A minibinder against a cellobiose-specific IIA component

The target is the cellobiose-specific IIA component of the phosphotransferase system (PTS) from Spiroplasma, or possibly one domain of it.

Target sequence: MEKINLEEVSMFIISSAGIAKSNAILAIKAAKKLEFEKAEELLKIAEQEMINAHHAHFEVVSREATGKQLDFKLLFVHAEDQFLTTQAMIDLSKEMIEMYKIVHKK

Starting binder sequence: HVPDNASPEARRALRRFLRSVIRFARETGDREGERRARHTLRAFRRGEMSLFEAFIIAFETFVQIAWNQ

Predicted starting complex, target first:
């Protein structure tokens, strides 16, 4: 029975979240310049990256739920914090872009 | 050369992350971040740097670029 490589999964989650965060930051910058189509495109990329991070995260949680114990890795705790904070950042980025659209229209 | 046991999937993911950091640095005008990320990608492709070493530098470079915004 193959064991999950928690280090590699953690690095994948962190990397995918990093890509998502950079695109979210660029989306906000585009919205500040009134480039709303570009901002939406960048947010879509960020959300697509989080889909992959979510699947990898769920795979780890599912394996532990079936009773297979996983060794603790501080790197996986870091992956958890990056996954959750990136999700929140994307949600806030959407609200900020909507705010720029509202302000621009006034 | 630095030996490591990284899976092909993990190596592809890190290269993709490094390319993203290079683009992020370029789009934000962070020339030092771009140089560091490009150097790291080259070193990793040449086997001069392990998966974990390259990952740490990639992430630290990303954080620095984001911090300067």
């Amino acid at each position: 029975m193959e064991k999950i490589n928690l280090e590699e999964v953690s690095m994948f989650i962190i990397s995918s979240a990093g890509i998502a965060k950079s695109n979210a930051i660029l989306a906000i910058k585009a919205a500040k310049k009134l480039e709303f189509e570009k901002a939406e495109e960048l947010l879509k990329i960020a959300e697509q990256e989080m889909i992959n991070a979510h699947h990898a995260h769920f795979e780890v949680v599912s394996r532990e739920a079936t009773g297979k114990q996983l060794d603790f890795k501080l790197l996986f705790v870091h992956a958890e914090d990056q996954f959750l904070t990136t999700q929140a950042m994307i949600d806030l980025s959407k609200e900020m872009i909507e705010m720029y659209k509202i302000v621009h229209k006034k | 050369h630095v030996p490591d046991n990284a899976s092909p999937e993990a190596r592809r993911a890190l290269r993709r992350f490094l390319r993203s950091v290079i683009r992020f640095a370029r789009e934000t005008g962070d020339r030092e971040g771009e140089r560091r990320a490009r150097h790291t990608l080259r070193a990793f492709r040449r086997g001069e740097m392990s998966l974990f070493e390259a990952f740490i530098i990639a992430f630290e470079t990303f954080v620095q670029i984001a911090w300067n915004q």

The site is a helical surface that includes the target's Met11, Phe12, Ile14, Gly18, Ile19, Ile25 and Leu26, interspersed with serines and charged residues. The 69-residue binder faces it with its first and third helices. All structures and outcomes here are computed; none is measured. Each trial mutates the binder and is judged against the working design, the best one so far.

Trial 1. Phe55→Arg with Phe62→Met, both in helix 3, is predicted to be severely damaging. Originally Phe55 lies against target Met11 and Ile14, and Phe62 against target Gly18, Lys21 and Ser22. The variant cannot be placed reliably on the target. A charge on the nonpolar patch is a plausible cause, but the pair does not separate the effects. Neither mutation is kept.

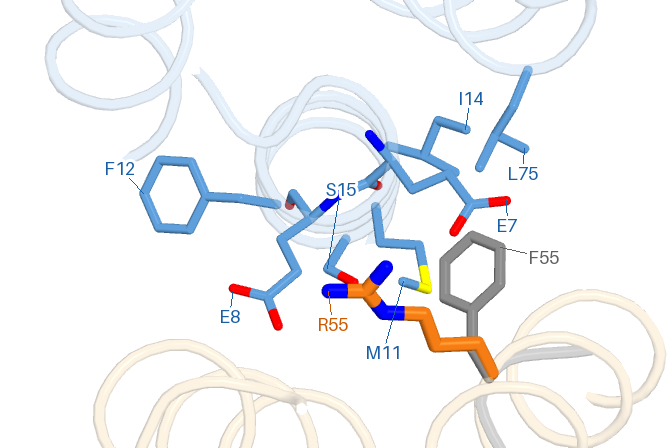
Phe55→Arg overlaid on the earlier pose near target Met11, Ile14 and Leu75, with the old side chain gray, the new one orange and target residues blue. Only one of the repeated predictions is pictured each time, with dashes for its possible hydrogen bonds; the discussion ignores those that don't recur across predictions.

Trial 2. Asn5→Lys is predicted to be neutral. This loop residue only grazes target Glu8, and lysine forms no lasting contact despite its complementary charge. The working design is unchanged.

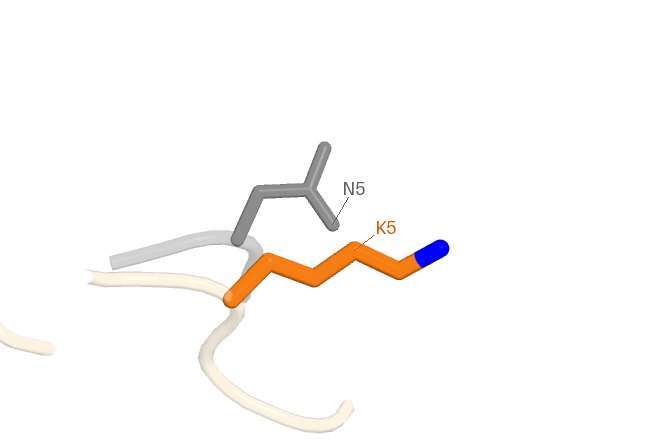
Asn5→Lys, with no target residue near enough to be drawn.

Trial 3. Asn5→Arg with Arg16→Thr is predicted to be tolerated, without gain. Arg5 remains at the fringe of target Glu8. In helix 1, threonine gives up the salt bridge from Arg16 to target Glu49 and only brushes target Ile19, where arginine packed. The bridge therefore seems dispensable here. Neither mutation is adopted.

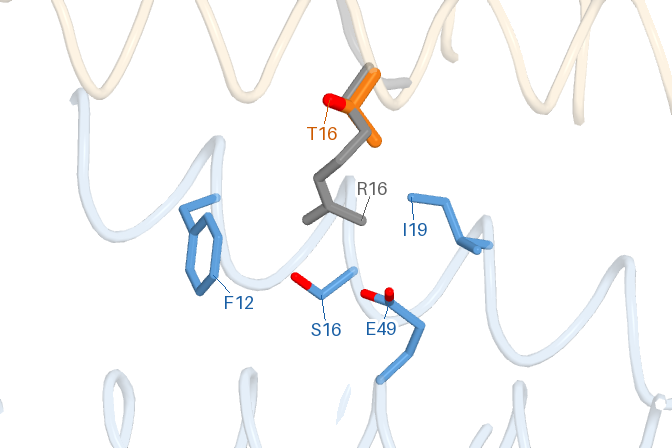
Arg16→Thr beside target Ile19 and Glu49.

Trial 4. For Phe55→Val, the prediction is heavy damage, and phenylalanine stays. Again no dependable binding arrangement emerges. Valine is nonpolar but short, so covering target Met11 and Ile14 appears to require the ring's size or shape as well as its hydrophobicity.

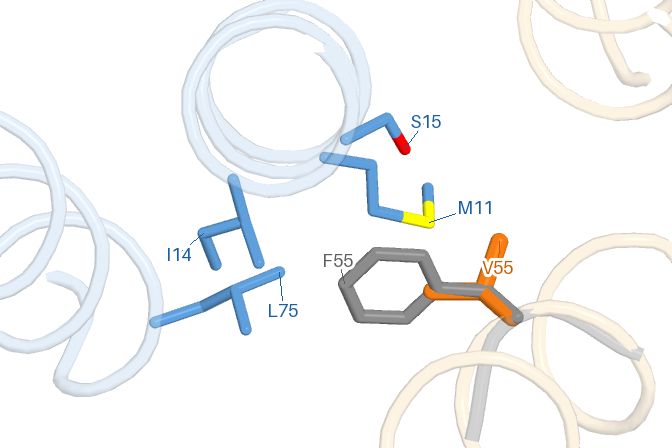
Phe55→Val overlaid on the earlier pose near target Met11, Ile14, Ser15 and Leu75.

Trial 5. Ala10→Leu with Ala13→Met, in helix 1, is predicted to be advantageous. Leucine extends its position's reach from target Glu8 to Met11 and Phe12, while methionine adds target Ser15 and Ser16 to an existing contact with Phe12. Binder Phe52 now meets target Met11, although binder Phe62 leaves target Gly18. The longer side chains probably bury more nonpolar surface. Both enter the working design.

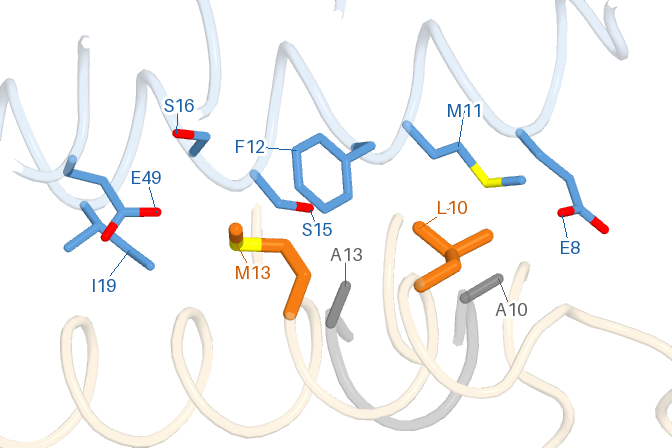
Ala10→Leu and Ala13→Met beside target Glu8, Met11, Phe12, Ser15 and Ser16.

Trial 6. Leu10→Gln with Phe59→Tyr is predicted to be damaging. Glutamine keeps target Glu8 but loses Met11 and Phe12, and binder Met13 shifts from target Ser16 toward Met11. In helix 3, tyrosine preserves the packing against target Ile14, His78 and Gln82 and adds hydrogen bonds to the latter two. These may fail to repay the lost nonpolar contact, though tyrosine is not tested alone. The pair is dropped.

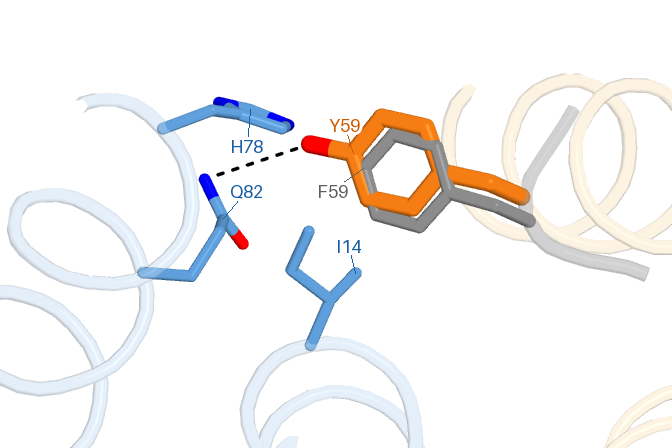
Phe59→Tyr beside target Ile14, His78 and Gln82.

Trial 7. An advantage is predicted for Leu51→Ala with Ala66→Leu, both in helix 3, and the pair is carried forward. Ala51 loses the contact with target Met11, Leu66 merely skims target Ile25 as alanine did, and binder Gln69 stops packing against target Lys29. The contacts do not explain the gain.

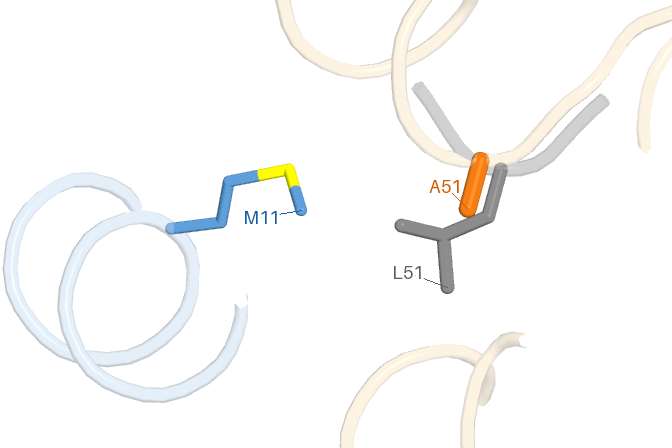
Leu51→Ala beside target Met11.

Trial 8. Ser7→Arg with Arg16→Phe is predicted to be damaging and is set aside. In the loop, Arg7 retains the backbone hydrogen bond to target Glu8 but loses the one from the serine side chain. Phe16 rests on target Ile19 and Glu49 without a salt bridge. Since losing that bridge was tolerated in trial 3, the missing serine hydroxyl or a ring beside a carboxylate seems the likelier cost.

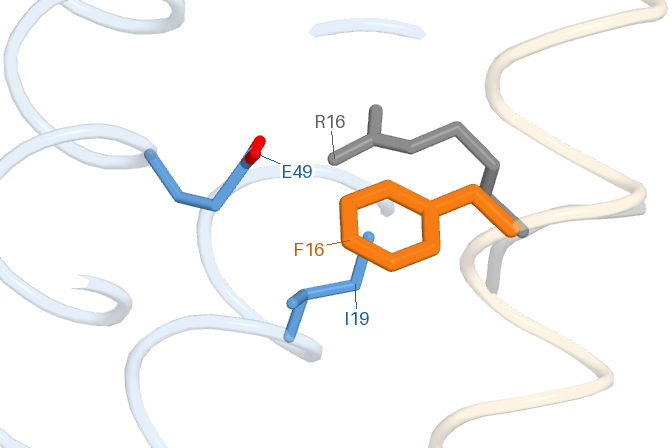
Arg16→Phe beside target Ile19 and Glu49.

Trial 9. Combining Phe24→Met with Phe62→Ala is predicted to do damage. In helix 1, methionine holds target Ser22 and Ile25 but lets go of Leu26. Ala62 no longer reaches target Gly18, Lys21 or Ser22, although binder Leu66 settles onto target Ile25. Removing both rings probably leaves this end of the site poorly covered, and either loss could be responsible. The working design stands.

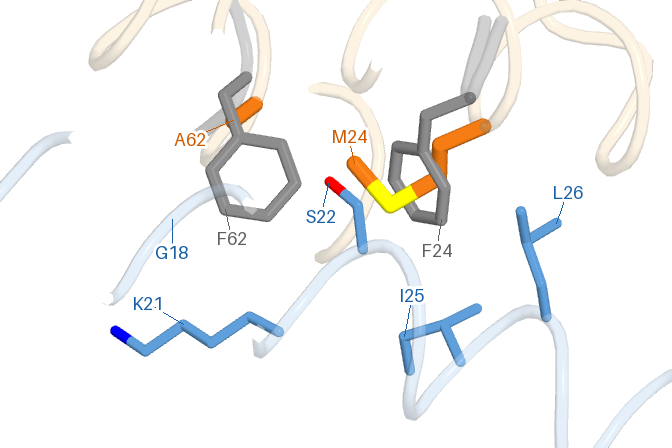
Phe24→Met and Phe62→Ala beside target Gly18, Lys21, Ser22, Ile25 and Leu26.

Trial 10. Ala6→Met with Met13→Tyr is predicted to be strongly damaging. Met6, in the loop, packs against target Glu8, which alanine hardly reached. Tyr13 keeps target Phe12 and hydrogen-bonds to Asn52, but abandons Ser15 and Ser16. A rigid ring may fit poorly where methionine could bend, though Met6 could also be at fault. Both are discarded.

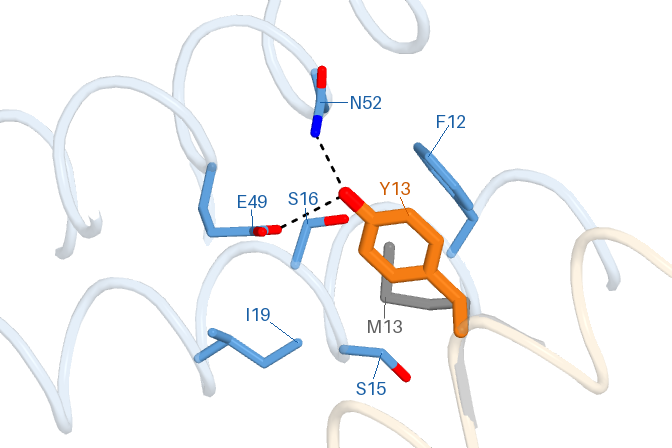
Met13→Tyr beside target Phe12, Ser15, Ser16 and Asn52.

Trial 11. Phe62→Asn is predicted to be advantageous and joins the working design. The ring's packing against target Gly18, Lys21 and Ser22 gives way to a hydrogen bond with the Gly18 backbone, and binder Leu66 comes to rest on target Lys21. Glycine leaves the main chain accessible, so a compact amide plausibly suits this spot, making a bond that an alanine side chain cannot.

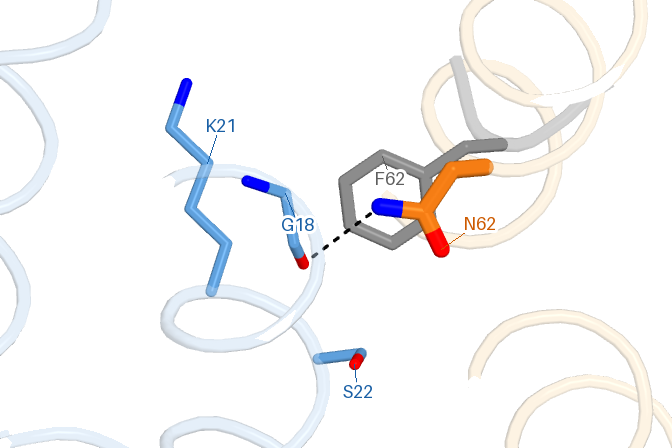
Phe62→Asn beside target Gly18, Lys21 and Ser22.

Trial 12. Met13→Ala, a return to the starting residue, is predicted to make little difference. Alanine still touches target Phe12 while losing Ser15 and Ser16, so those serine contacts seem to add little. This points to Leu10 as the main source of the gain in trial 5, although the background has since changed. Methionine remains.

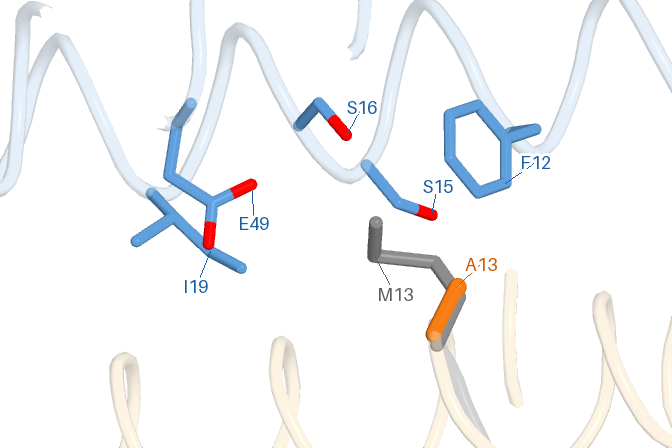
Met13→Ala beside target Phe12, Ser15 and Ser16.

Trial 13. Severe damage is predicted for Phe17→Trp with Asn62→Phe. In helix 1, tryptophan adds target Ile14 to the contacts with Ser15, Gly18 and Ile19, while Phe62 exchanges the backbone hydrogen bond for its former packing. Binder Phe55 gains target Leu75, but binder Phe59, Leu66 and Gln69 lose their contacts with target Gln82, Lys21 and Lys29, respectively. The reversion undoes a known gain, and the two rings may also crowd target Gly18 and displace helix 3. Neither is retained.

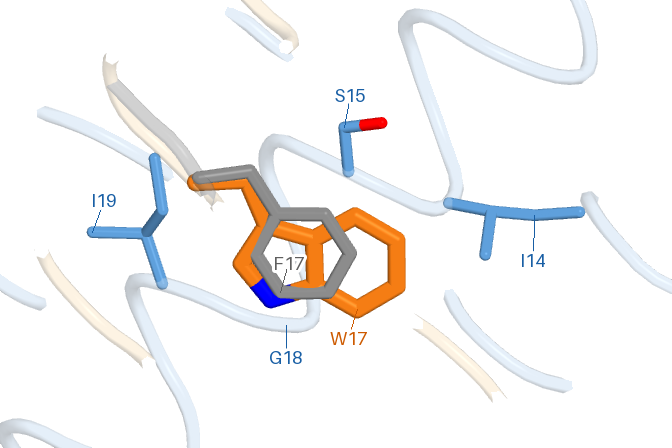
Phe17→Trp beside target Ile14, Ser15, Gly18 and Ile19.

Trial 14. Leu10→Val is predicted to be damaging, so leucine stays. In the working design Leu10 touches target Glu8 and Met11; valine reaches only Glu8, and binder Phe52 also loses Met11. This single mutation suggests that position 10 needs enough length to cover the methionine.

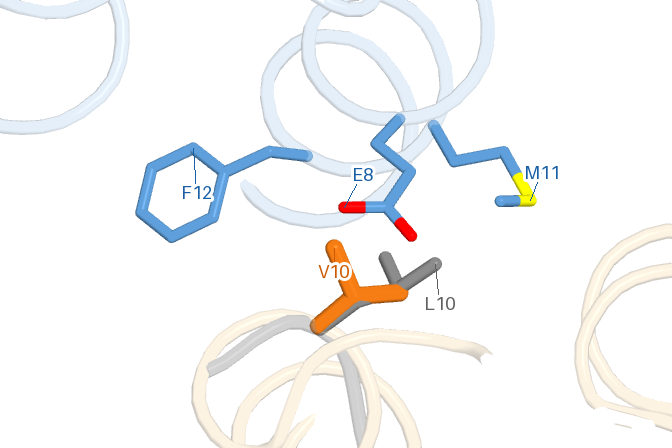
Leu10→Val beside target Glu8, Met11 and Phe12.

Trial 15. Met13→Ile is predicted to be tolerated but brings no improvement and is not adopted. Isoleucine keeps target Phe12 and Ser16 and gives up Ser15. As with alanine, an aliphatic contact with Phe12 appears sufficient.

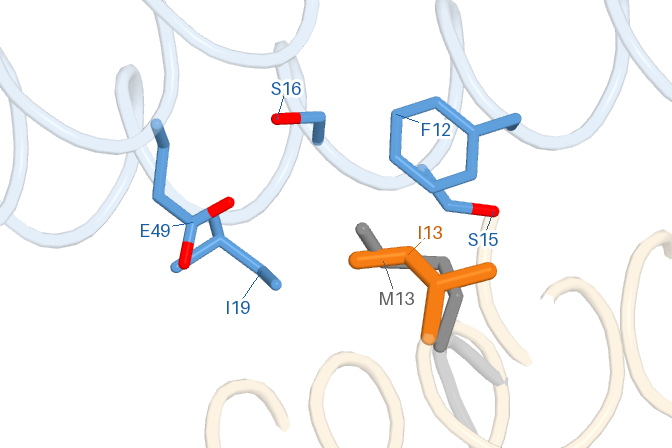
Met13→Ile beside target Phe12, Ser15 and Ser16.

Trial 16. The pair Leu10→Asn and Arg16→Tyr is predicted to be damaging. Asn10 keeps target Glu8 and loses Met11, as glutamine and valine did. Tyr16 packs against target Ile19 and replaces the salt bridge to Glu49 with a hydrogen bond. The loss at position 10 could account for the result, but tyrosine may contribute. Neither is carried forward.

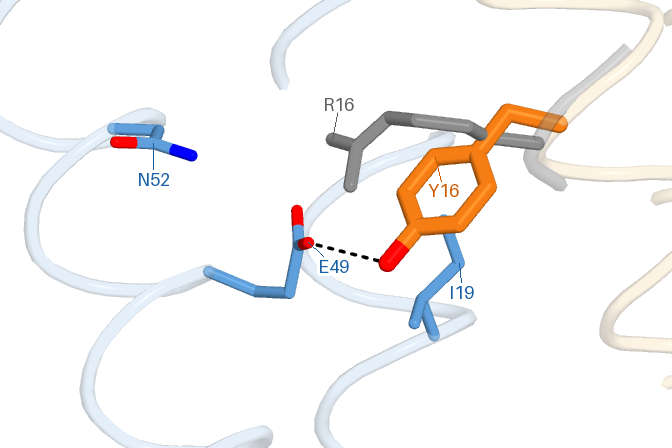
Arg16→Tyr beside target Ile19, Glu49 and Asn52.

Trial 17. No real change is predicted for Ala6→Ser with Glu27→Ala. Position 6 still only grazes target Glu8, and Ala27, in helix 1, touches target Leu26 as glutamate did, suggesting that the carboxylate is unnecessary. The working design stays as it is.

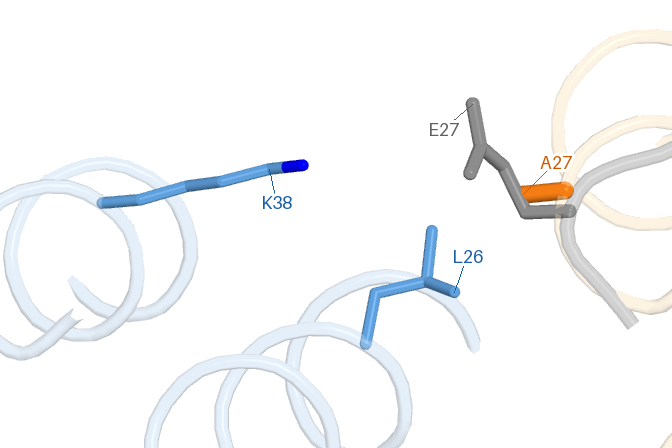
Glu27→Ala beside target Leu26 and Lys38.

The best design is the one established in trial 11, carrying Ala10→Leu, Ala13→Met, Leu51→Ala, Phe62→Asn and Ala66→Leu. It is predicted to be far better than the start, with a confidently modelled interface.

Final binder sequence: HVPDNASPELRRMLRRFLRSVIRFARETGDREGERRARHTLRAFRRGEMSAFEAFIIAFETNVQILWNQ

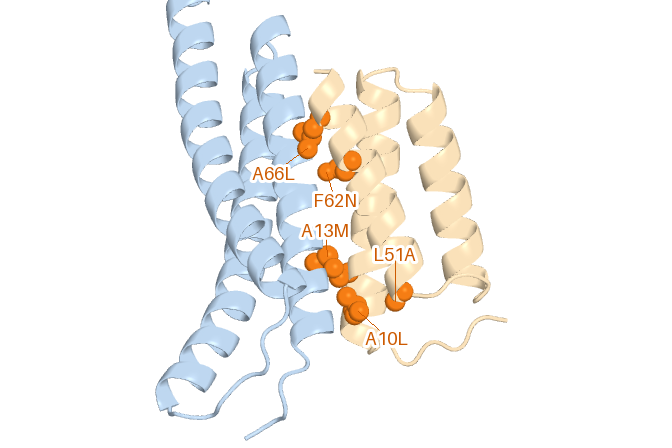
The final complex, with the target pale blue, the binder pale orange and side chains that differ from the start shown as orange spheres.

The predictions favor a binder that covers target Met11 and Ile14 with large nonpolar side chains, notably Phe55 and Leu10, and offers the target's Gly18 backbone a compact hydrogen-bonding partner, Asn62. Single mutations support each of these choices. Binder Phe17 over target Ser15, Gly18 and Ile19, Phe24 over target Ser22, Ile25 and Leu26, Phe59 over target Ile14, His78 and Gln82, and Ser7 bonded to target Glu8 are worth preserving, though each was changed only in a pair. Ala51 and Leu66 are favored together.

Binder position 13 accepts alanine, isoleucine or methionine, and positions 5, 16 and 27 allow some variation. The predictions disfavor valine at 55 and shorter or polar side chains at 10. With less certainty, they also argue against arginine at 55, aromatic rings at 13 or 16, and tryptophan at 17 alongside phenylalanine at 62.